Client: A loop phenylalanine with aspartates nearby marks this site on the head-to-tail adaptor from Eubacteriales.

The target sequence is: MAYADYAFYSGTWHGTMPEADFDKWADRASLEIDRVTFDRAADAPDNMSKRLQLCCCALADQLEAWAALDAKTQAGAVASENVDGYSVSWRDGGTPAAMRADRQSVLSGICSDYLTYPENLMYTGVWRP

The starting nanobody, numbered sequentially rather than by an antibody scheme, is: EVQLVESGGGVVQPGGSLRLSCAASGFTVSSRNMTWYRQAAGIERELIAAIYPLGSTQYVDSVKGRFTISRDNSENTMYLQMNSLRAEDTGLYYCATRSLSYAMPVKKYWGQGTLVTVSS

Computed backbone of the complex, before any changes:
Amino acid sequence: MAYADYAFYSGTWHGTMPEADFDKWADRASLEIDRVTFDRAADAPDNMSKRLQLCCCALADQLEAWAALDAKTQAGAVASENVDGYSVSWRDGGTPAAMRADRQSVLSGICSDYLTYPENLMYTGVWRP
Amino acid sequence: EVQLVESGGGVVQPGGSLRLSCAASGFTVSSRNMTWYRQAAGIERELIAAIYPLGSTQYVDSVKGRFTISRDNSENTMYLQMNSLRAEDTGLYYCATRSLSYAMPVKKYWGQGTLVTVSS
Repeated sequence: MAYADYAFYSGTWHGTMPEADFDKWADRASLEIDRVTFDRAADAPDNMSKRLQLCCCALADQLEAWAALDAKTQAGAVASENVDGYSVSWRDGGTPAAMRADRQSVLSGICSDYLTYPENLMYTGVWRP
Repeated sequence: EVQLVESGGGVVQPGGSLRLSCAASGFTVSSRNMTWYRQAAGIERELIAAIYPLGSTQYVDSVKGRFTISRDNSENTMYLQMNSLRAEDTGLYYCATRSLSYAMPVKKYWGQGTLVTVSS
């Protein structure tokens, strides 16, 4: 289950993923929304419902784009190994922790674009349910 | 039927520690977002900690570093370890979870609460 379904993704967001791929990434996107909102998305007022759907779609597209990039990078490293003559097979240049931190920042920025107005679901500290 | 029962509250001096328990039935604690709230007198409930199905945790700034949320799946129980307690931590502590449906409004389930008193 996710904040957006495929009908919304294809019909309103005009997304291009096949349904099976969207369902996978939308589930992961919905967990990310819960995390960055500190589970407050469950209490969101009605005027945030469409923004939650849009955020889910934006996160799903971003997650899919990174998965595709990671797959091409792995394939490119194999192709490079065949051409270069050195096996560098490779060392990714960044640490996994640094890459995760950069990607978490991007996901939080996407959530900020959708979930801070008209109501701020990402606010921490003292809040009113 | 989803049920949550808190226990472990009591009276403690400032700087002391308590461990709260939230026994769950009707679902598996690892299958849903599980949360702790607290409510001081005359104030609305405040969400203070969460644990998510994949095991990540979050805390509000006022408890970060002092409180630790955890769960034991074999006992189907969530915990809140509270260290370095302060007078402002006094209140009624609730555990909560929500339905698996994302259809708004999302239904929440609450325990009865357990009282924590930090007396000077």

How do they meet?

Consultant: The binder's CDR2 and framework surround that phenylalanine, Phe38. CDR1 meets target Asp34 and Asp39, while CDR3 spans the target's N-terminus and the stretch around Asp43. All structures here are computed predictions, and outcomes come from scoring their interfaces, not from measurement.

Client: What does Y102N/M104I do?

Consultant: Binder Tyr102 lies against target Met1, Ala2, Tyr3 and Ser30 and hydrogen-bonds to Asp34, while Met104 touches target Ala44. The design ranks lower than the start, which remains the parent. No reliable pose emerges, so the cause is unclear.

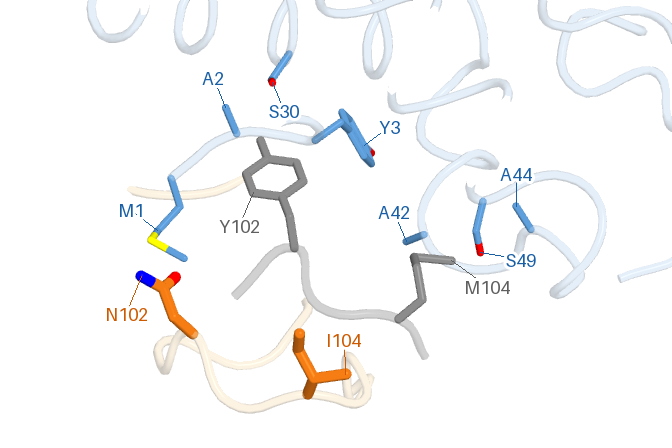
Y102N/M104I near target Met1, Tyr3 and Ala44, with old side chains gray, new ones orange and target residues blue. Only one of the repeated predictions is pictured each time, with dashes for its possible hydrogen bonds; the description keeps to bonds found in a majority of the models.

Client: And P105K, where the CDR3 proline has no consistent target contact?

Consultant: It is predicted to bind worse and cannot be placed with confidence. Proline may support this particular version of the loop.

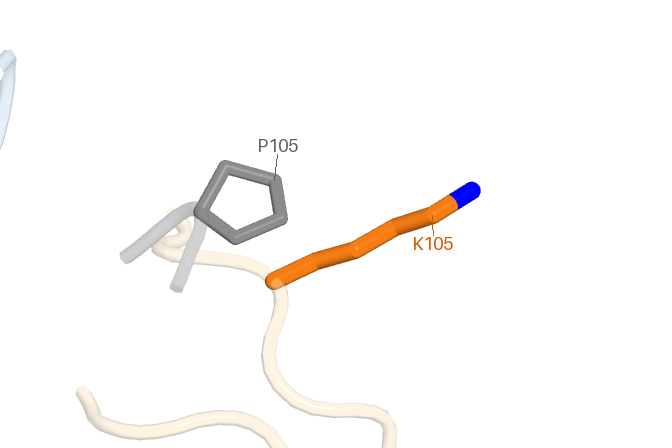
P105K laid onto the parent's pose, with no target residue close enough to draw.

Client: What about L100G/Y102G? Besides the tyrosine, it removes a leucine that grazes target Met1.

Consultant: This ranks higher and becomes the parent. Gly100 has no steady partner and Gly102 only skims the target's N-terminus. Binder Ser101 gains a hydrogen bond to target Asp34, while Val106 loosens from target Ala42. Added flexibility may let CDR3 settle differently.

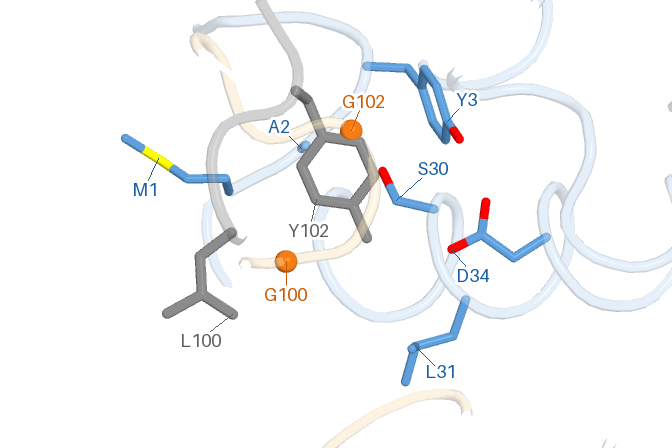
L100G/Y102G beside target Met1, Tyr3 and Asp34.

Client: How does P105K/V106S fare? The proline still lacks a partner, and the valine brushes target Ala42.

Consultant: It is superior by the score, and both mutations carry forward. Lys105 forms a salt bridge with target Asp46 and a backbone hydrogen bond with Ala42, which Ser106 brushes. Binder Arg98 trades its salt bridge to Asp34 for one to Asp43. Lysine plausibly suits this acidic patch, but given its earlier result, it seems to depend on the glycines or Ser106.

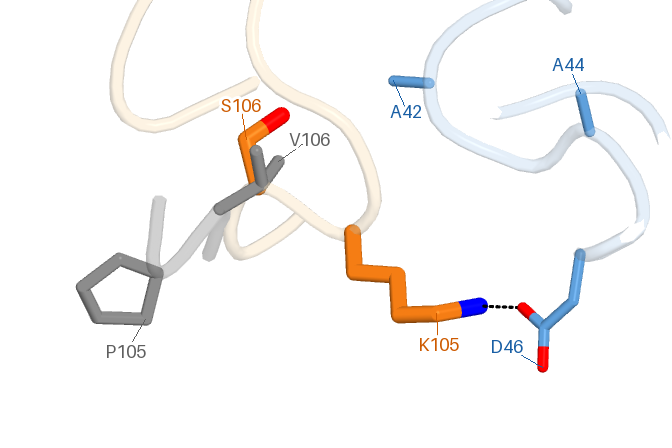
P105K/V106S with target Ala42, Ala44 and Asp46.

Client: A103K changes a CDR3 alanine resting on target Met1. What happens?

Consultant: The ranking is about level, so the parent stays. Lysine also rests on Met1, and its charge apparently finds no partner.

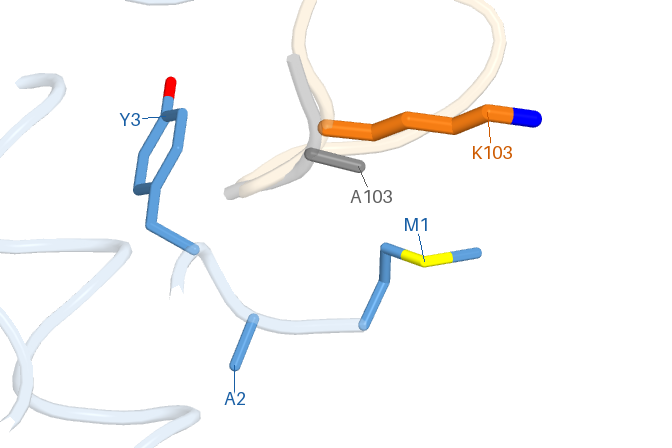
A103K beside target Met1, Ala2 and Tyr3.

Client: What of A50S/Y52H in CDR2?

Consultant: Binder Ala50 sits against target Phe38, while Tyr52 lies along target Asp34 and Arg35 and hydrogen-bonds to the Asp39 backbone. The design is predicted to bind far worse and has no dependable pose. A hydroxyl beside Phe38 and a smaller ring at 52 could each weaken packing.

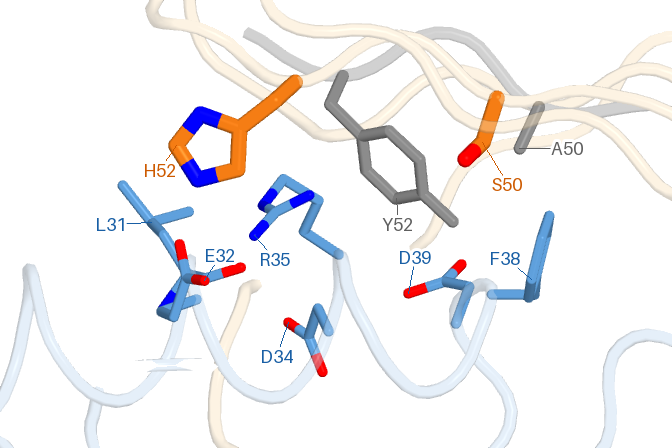
A50S/Y52H among target Asp34, Arg35, Phe38 and Asp39.

Client: And Q58Y/G102W?

Consultant: In CDR2, Gln58 hydrogen-bonds to the target's Arg35 backbone and touches Phe38. Gly102 by now makes backbone hydrogen bonds with target Ala2 and Tyr3. This pair ranks far lower. The pose shifts: Tyr58 keeps only Phe38, Trp102 meets target Asp5, and binder Asn33 loses its bonds to Asp34 and Asp39. The lost hydrogen bonds probably outweigh a new salt bridge from binder Lys108 to Asp39.

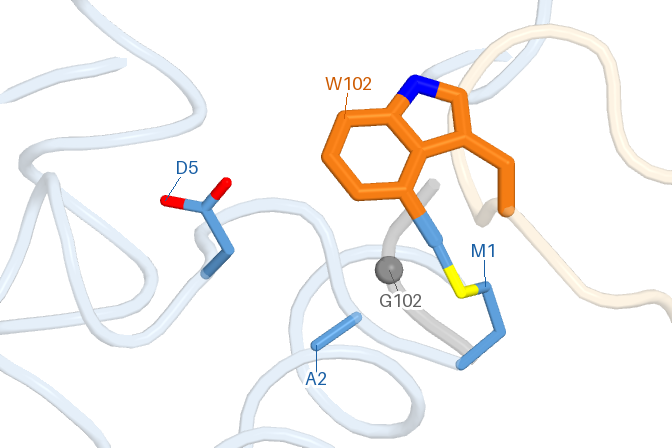
G102W with target Met1, Ala2 and Asp5.

Client: How about N33D/S101R? Asn33 in CDR1 bonds to those two aspartates, and Ser101 lightly contacts target Met1, Ala2, Leu31 and Asp34.

Consultant: By the score it is far inferior, with no trustworthy placement. Asp33 would probably repel the aspartates, and arginine may be too large for position 101.

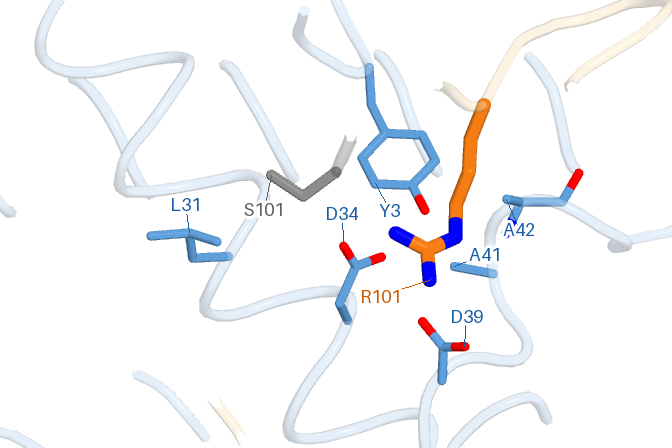
S101R on the parent's pose, near target Tyr3, Leu31, Asp34 and Asp39.

Client: Q58P/S99F replaces the glutamine on target Arg35 and Phe38, plus a CDR3 serine grazing target Met1. What is predicted?

Consultant: It is predicted to bind much worse, and its pose is uncertain. Proline cannot supply glutamine's side-chain hydrogen bond and may distort the strand, while phenylalanine may crowd CDR3.

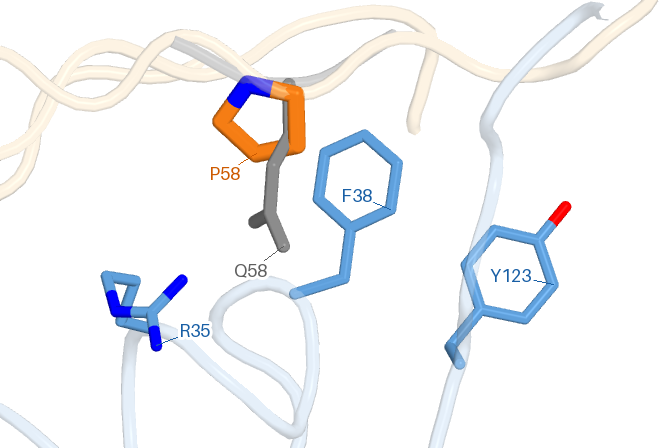
Q58P on the parent's pose, near target Arg35, Phe38 and Tyr123.

Client: What about G102Y/A103V? The glycine pairs with the target backbone at Ala2 and Tyr3, and the alanine touches Met1.

Consultant: The design ranks higher and is the new parent. Tyr102 lies along target Tyr3, Ala4 and Asp5, hydrogen-bonding to the Tyr3 backbone and Gln53. Val103 covers target Met1, Ala2, Tyr3 and Ala42, with a backbone bond to Ala2. Fuller coverage of the N-terminus likely offsets losses elsewhere, including binder Arg98's salt bridge to Asp39.

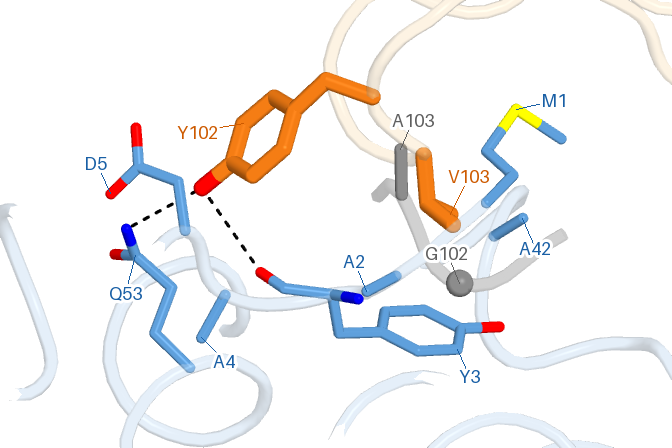
G102Y/A103V with target Met1 through Asp5, Ala42 and Gln53.

Client: And A50F/Q58W, where both original residues touch target Phe38?

Consultant: It ranks far below the parent, with no convincing pose. Two large rings probably overfill the space around Phe38, and glutamine's bond to target Arg35 would be given up.

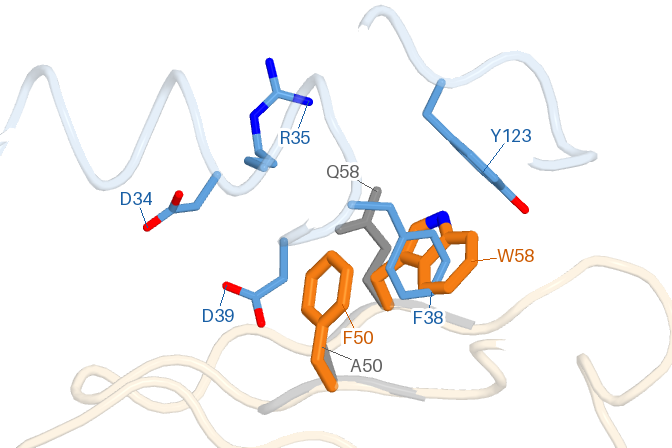
A50F/Q58W on the parent's pose, around target Arg35, Phe38 and Tyr123.

Client: How does M104D/K108E do? Met104 now contacts target Tyr3, Ser49 and Leu52, and Lys108 forms a salt bridge with target Asp43.

Consultant: Predicted binding is far worse, and no pose is reliable. Glutamate would face a like charge, while aspartate would put a charge against a largely nonpolar patch. Either could be costly.

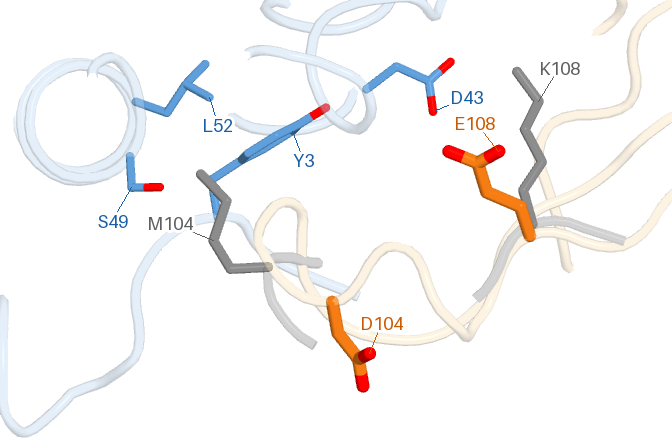
M104D/K108E on the parent's pose, with target Tyr3, Asp43, Ser49 and Leu52.

Client: What about S99L/K108N, at the serine near target Met1 and that same lysine?

Consultant: The result is far inferior by the score, with no settled placement. Neutral asparagine cannot keep the salt bridge to Asp43, which may explain it, though bulk at 99 could also be responsible.

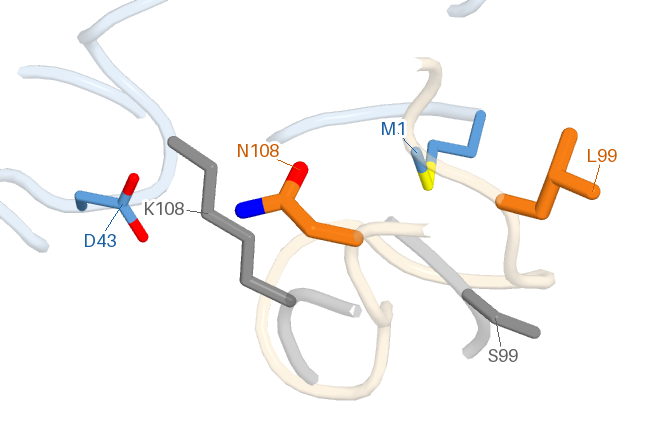
S99L/K108N with target Met1 and Asp43.

Client: T35Y/Q58Y changes a CDR1 threonine against target Asp39, along with the glutamine on Arg35 and Phe38. Where does it rank?

Consultant: Far lower, and the binder cannot be positioned confidently. Tyrosine may not fit threonine's small space, and Tyr58 lacks the Arg35 bond in the earlier design containing it.

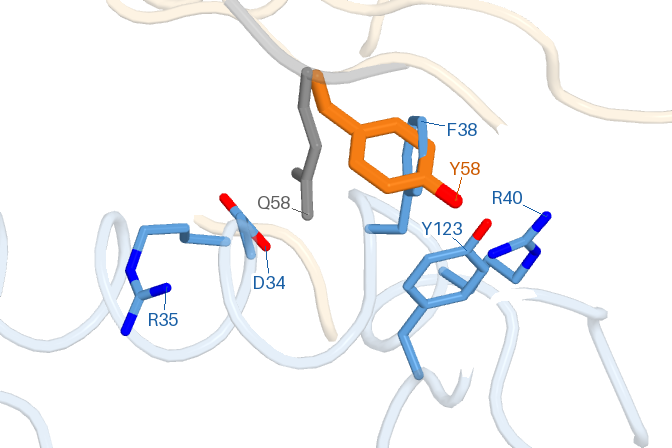
Q58Y on the parent's pose, near target Arg35, Phe38 and Arg40.

Client: And R98L/G100I in CDR3?

Consultant: Arg98 leans on target Ala42, hydrogen-bonds to its backbone and pairs with Asp43, while Gly100 just reaches target Met1. The design is predicted to bind far worse and lacks a credible pose. Removing a positive charge from this acidic surface is a likely cause, although isoleucine's share is unknown.

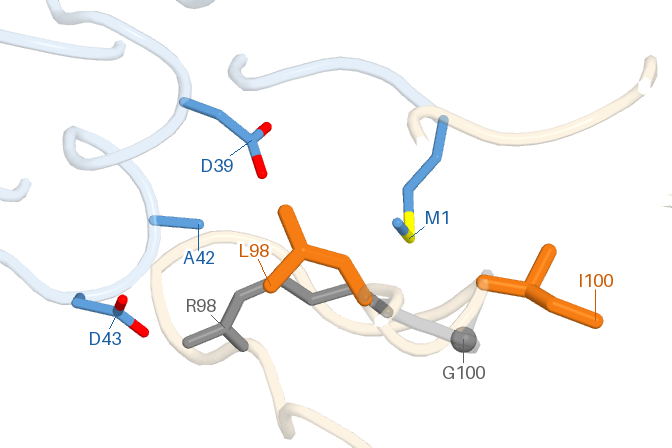
R98L/G100I on the parent's pose, with target Met1, Asp39, Ala42 and Asp43.

Client: What does Y52Q do alone, replacing the ring against target Asp34 and Arg35?

Consultant: It ranks much lower. Gln52 hydrogen-bonds to the target's Leu31 backbone but loses the ring's packing, and binder Ala50 leaves Phe38. This suggests that a broad aromatic surface helps seat CDR2.

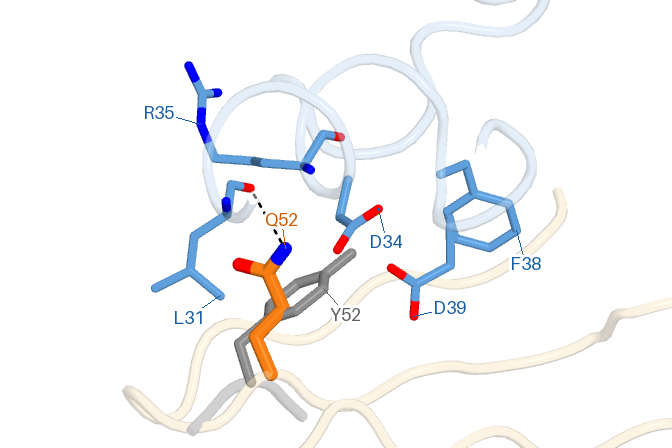
Y52Q among target Leu31, Asp34, Arg35 and Phe38.

Client: How about Q58N/V103R? The glutamine holds target Arg35 and Phe38, and the valine covers the target's N-terminus and Ala42.

Consultant: That pair is far inferior by the score. Asn58 keeps both partners, but Arg103 only skims target Met1, Ala2 and Ala42. The pose shifts and binder Ala50 loses Phe38, although Lys105 gains bonds to target Ala42 and Asp46. Losing valine's compact packing may be the larger cost.

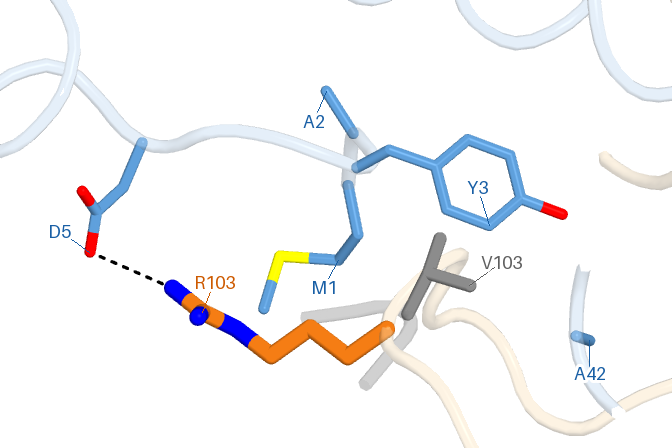
V103R near target Met1, Ala2, Tyr3 and Ala42.

Client: And G100P, at the glycine grazing target Met1?

Consultant: It is predicted to bind better and is kept. Pro100 has no steady target contact itself. Binder Arg98 gains a salt bridge to target Asp39 and a hydrogen bond to its backbone, and Tyr102 exchanges target Ala4 for Met1. Val103 gives up Met1 and its backbone bond to Ala2. Proline probably acts indirectly by shaping CDR3.

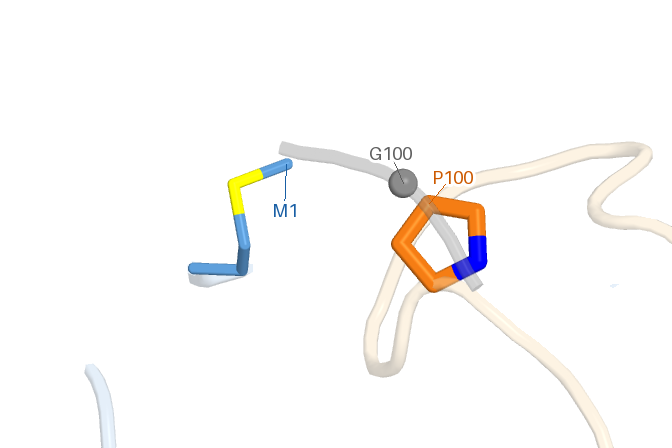
G100P beside target Met1.

Client: Which design is best overall?

Consultant: That one, which differs from the start by L100P/A103V/P105K/V106S: EVQLVESGGGVVQPGGSLRLSCAASGFTVSSRNMTWYRQAAGIERELIAAIYPLGSTQYVDSVKGRFTISRDNSENTMYLQMNSLRAEDTGLYYCATRSPSYVMKSKKYWGQGTLVTVSS

It ranks far higher than the start, with a confidently predicted interface. In the final model, binder Tyr102 lies against target Met1 through Tyr3, Ser30, Leu31 and Asp34, and the framework also touches target Trp127.

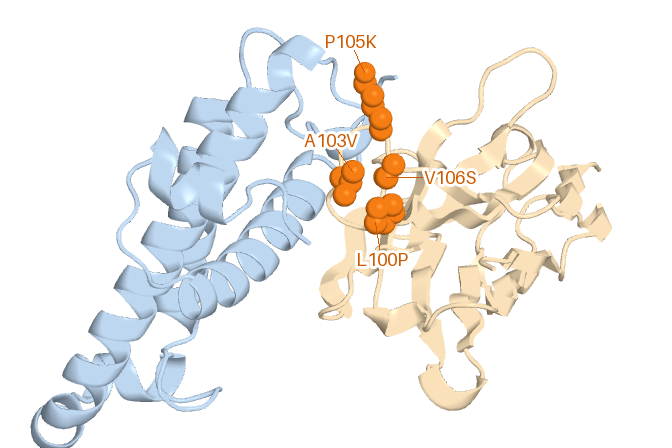
The final complex, with the target pale blue, the binder pale orange and side chains that differ from the start as orange spheres.

Client: So what does this target want from a binder?

Consultant: The predictions favor close packing around target Phe38 from binder Leu47, Val60, a small Ala50 and a hydrogen-bonding Gln58, with aromatic Tyr52 on the neighboring helix. The target's aspartates suit donors and positive charges: Asn33 for Asp34 and Asp39, Arg98 for Asp39 and Asp43, Lys108 for Asp43 and, in a suitable loop, Lys105 for Asp46. In CDR3, they favor proline at 100, tyrosine with valine at 102 and 103, and nonpolar Met104.

They disfavor acidic residues facing the aspartates, bulk at binder positions 35, 50 and 99, and losing the ring at 52. Of those warnings, only the last rests on a single mutation; the others are inferred from pairs.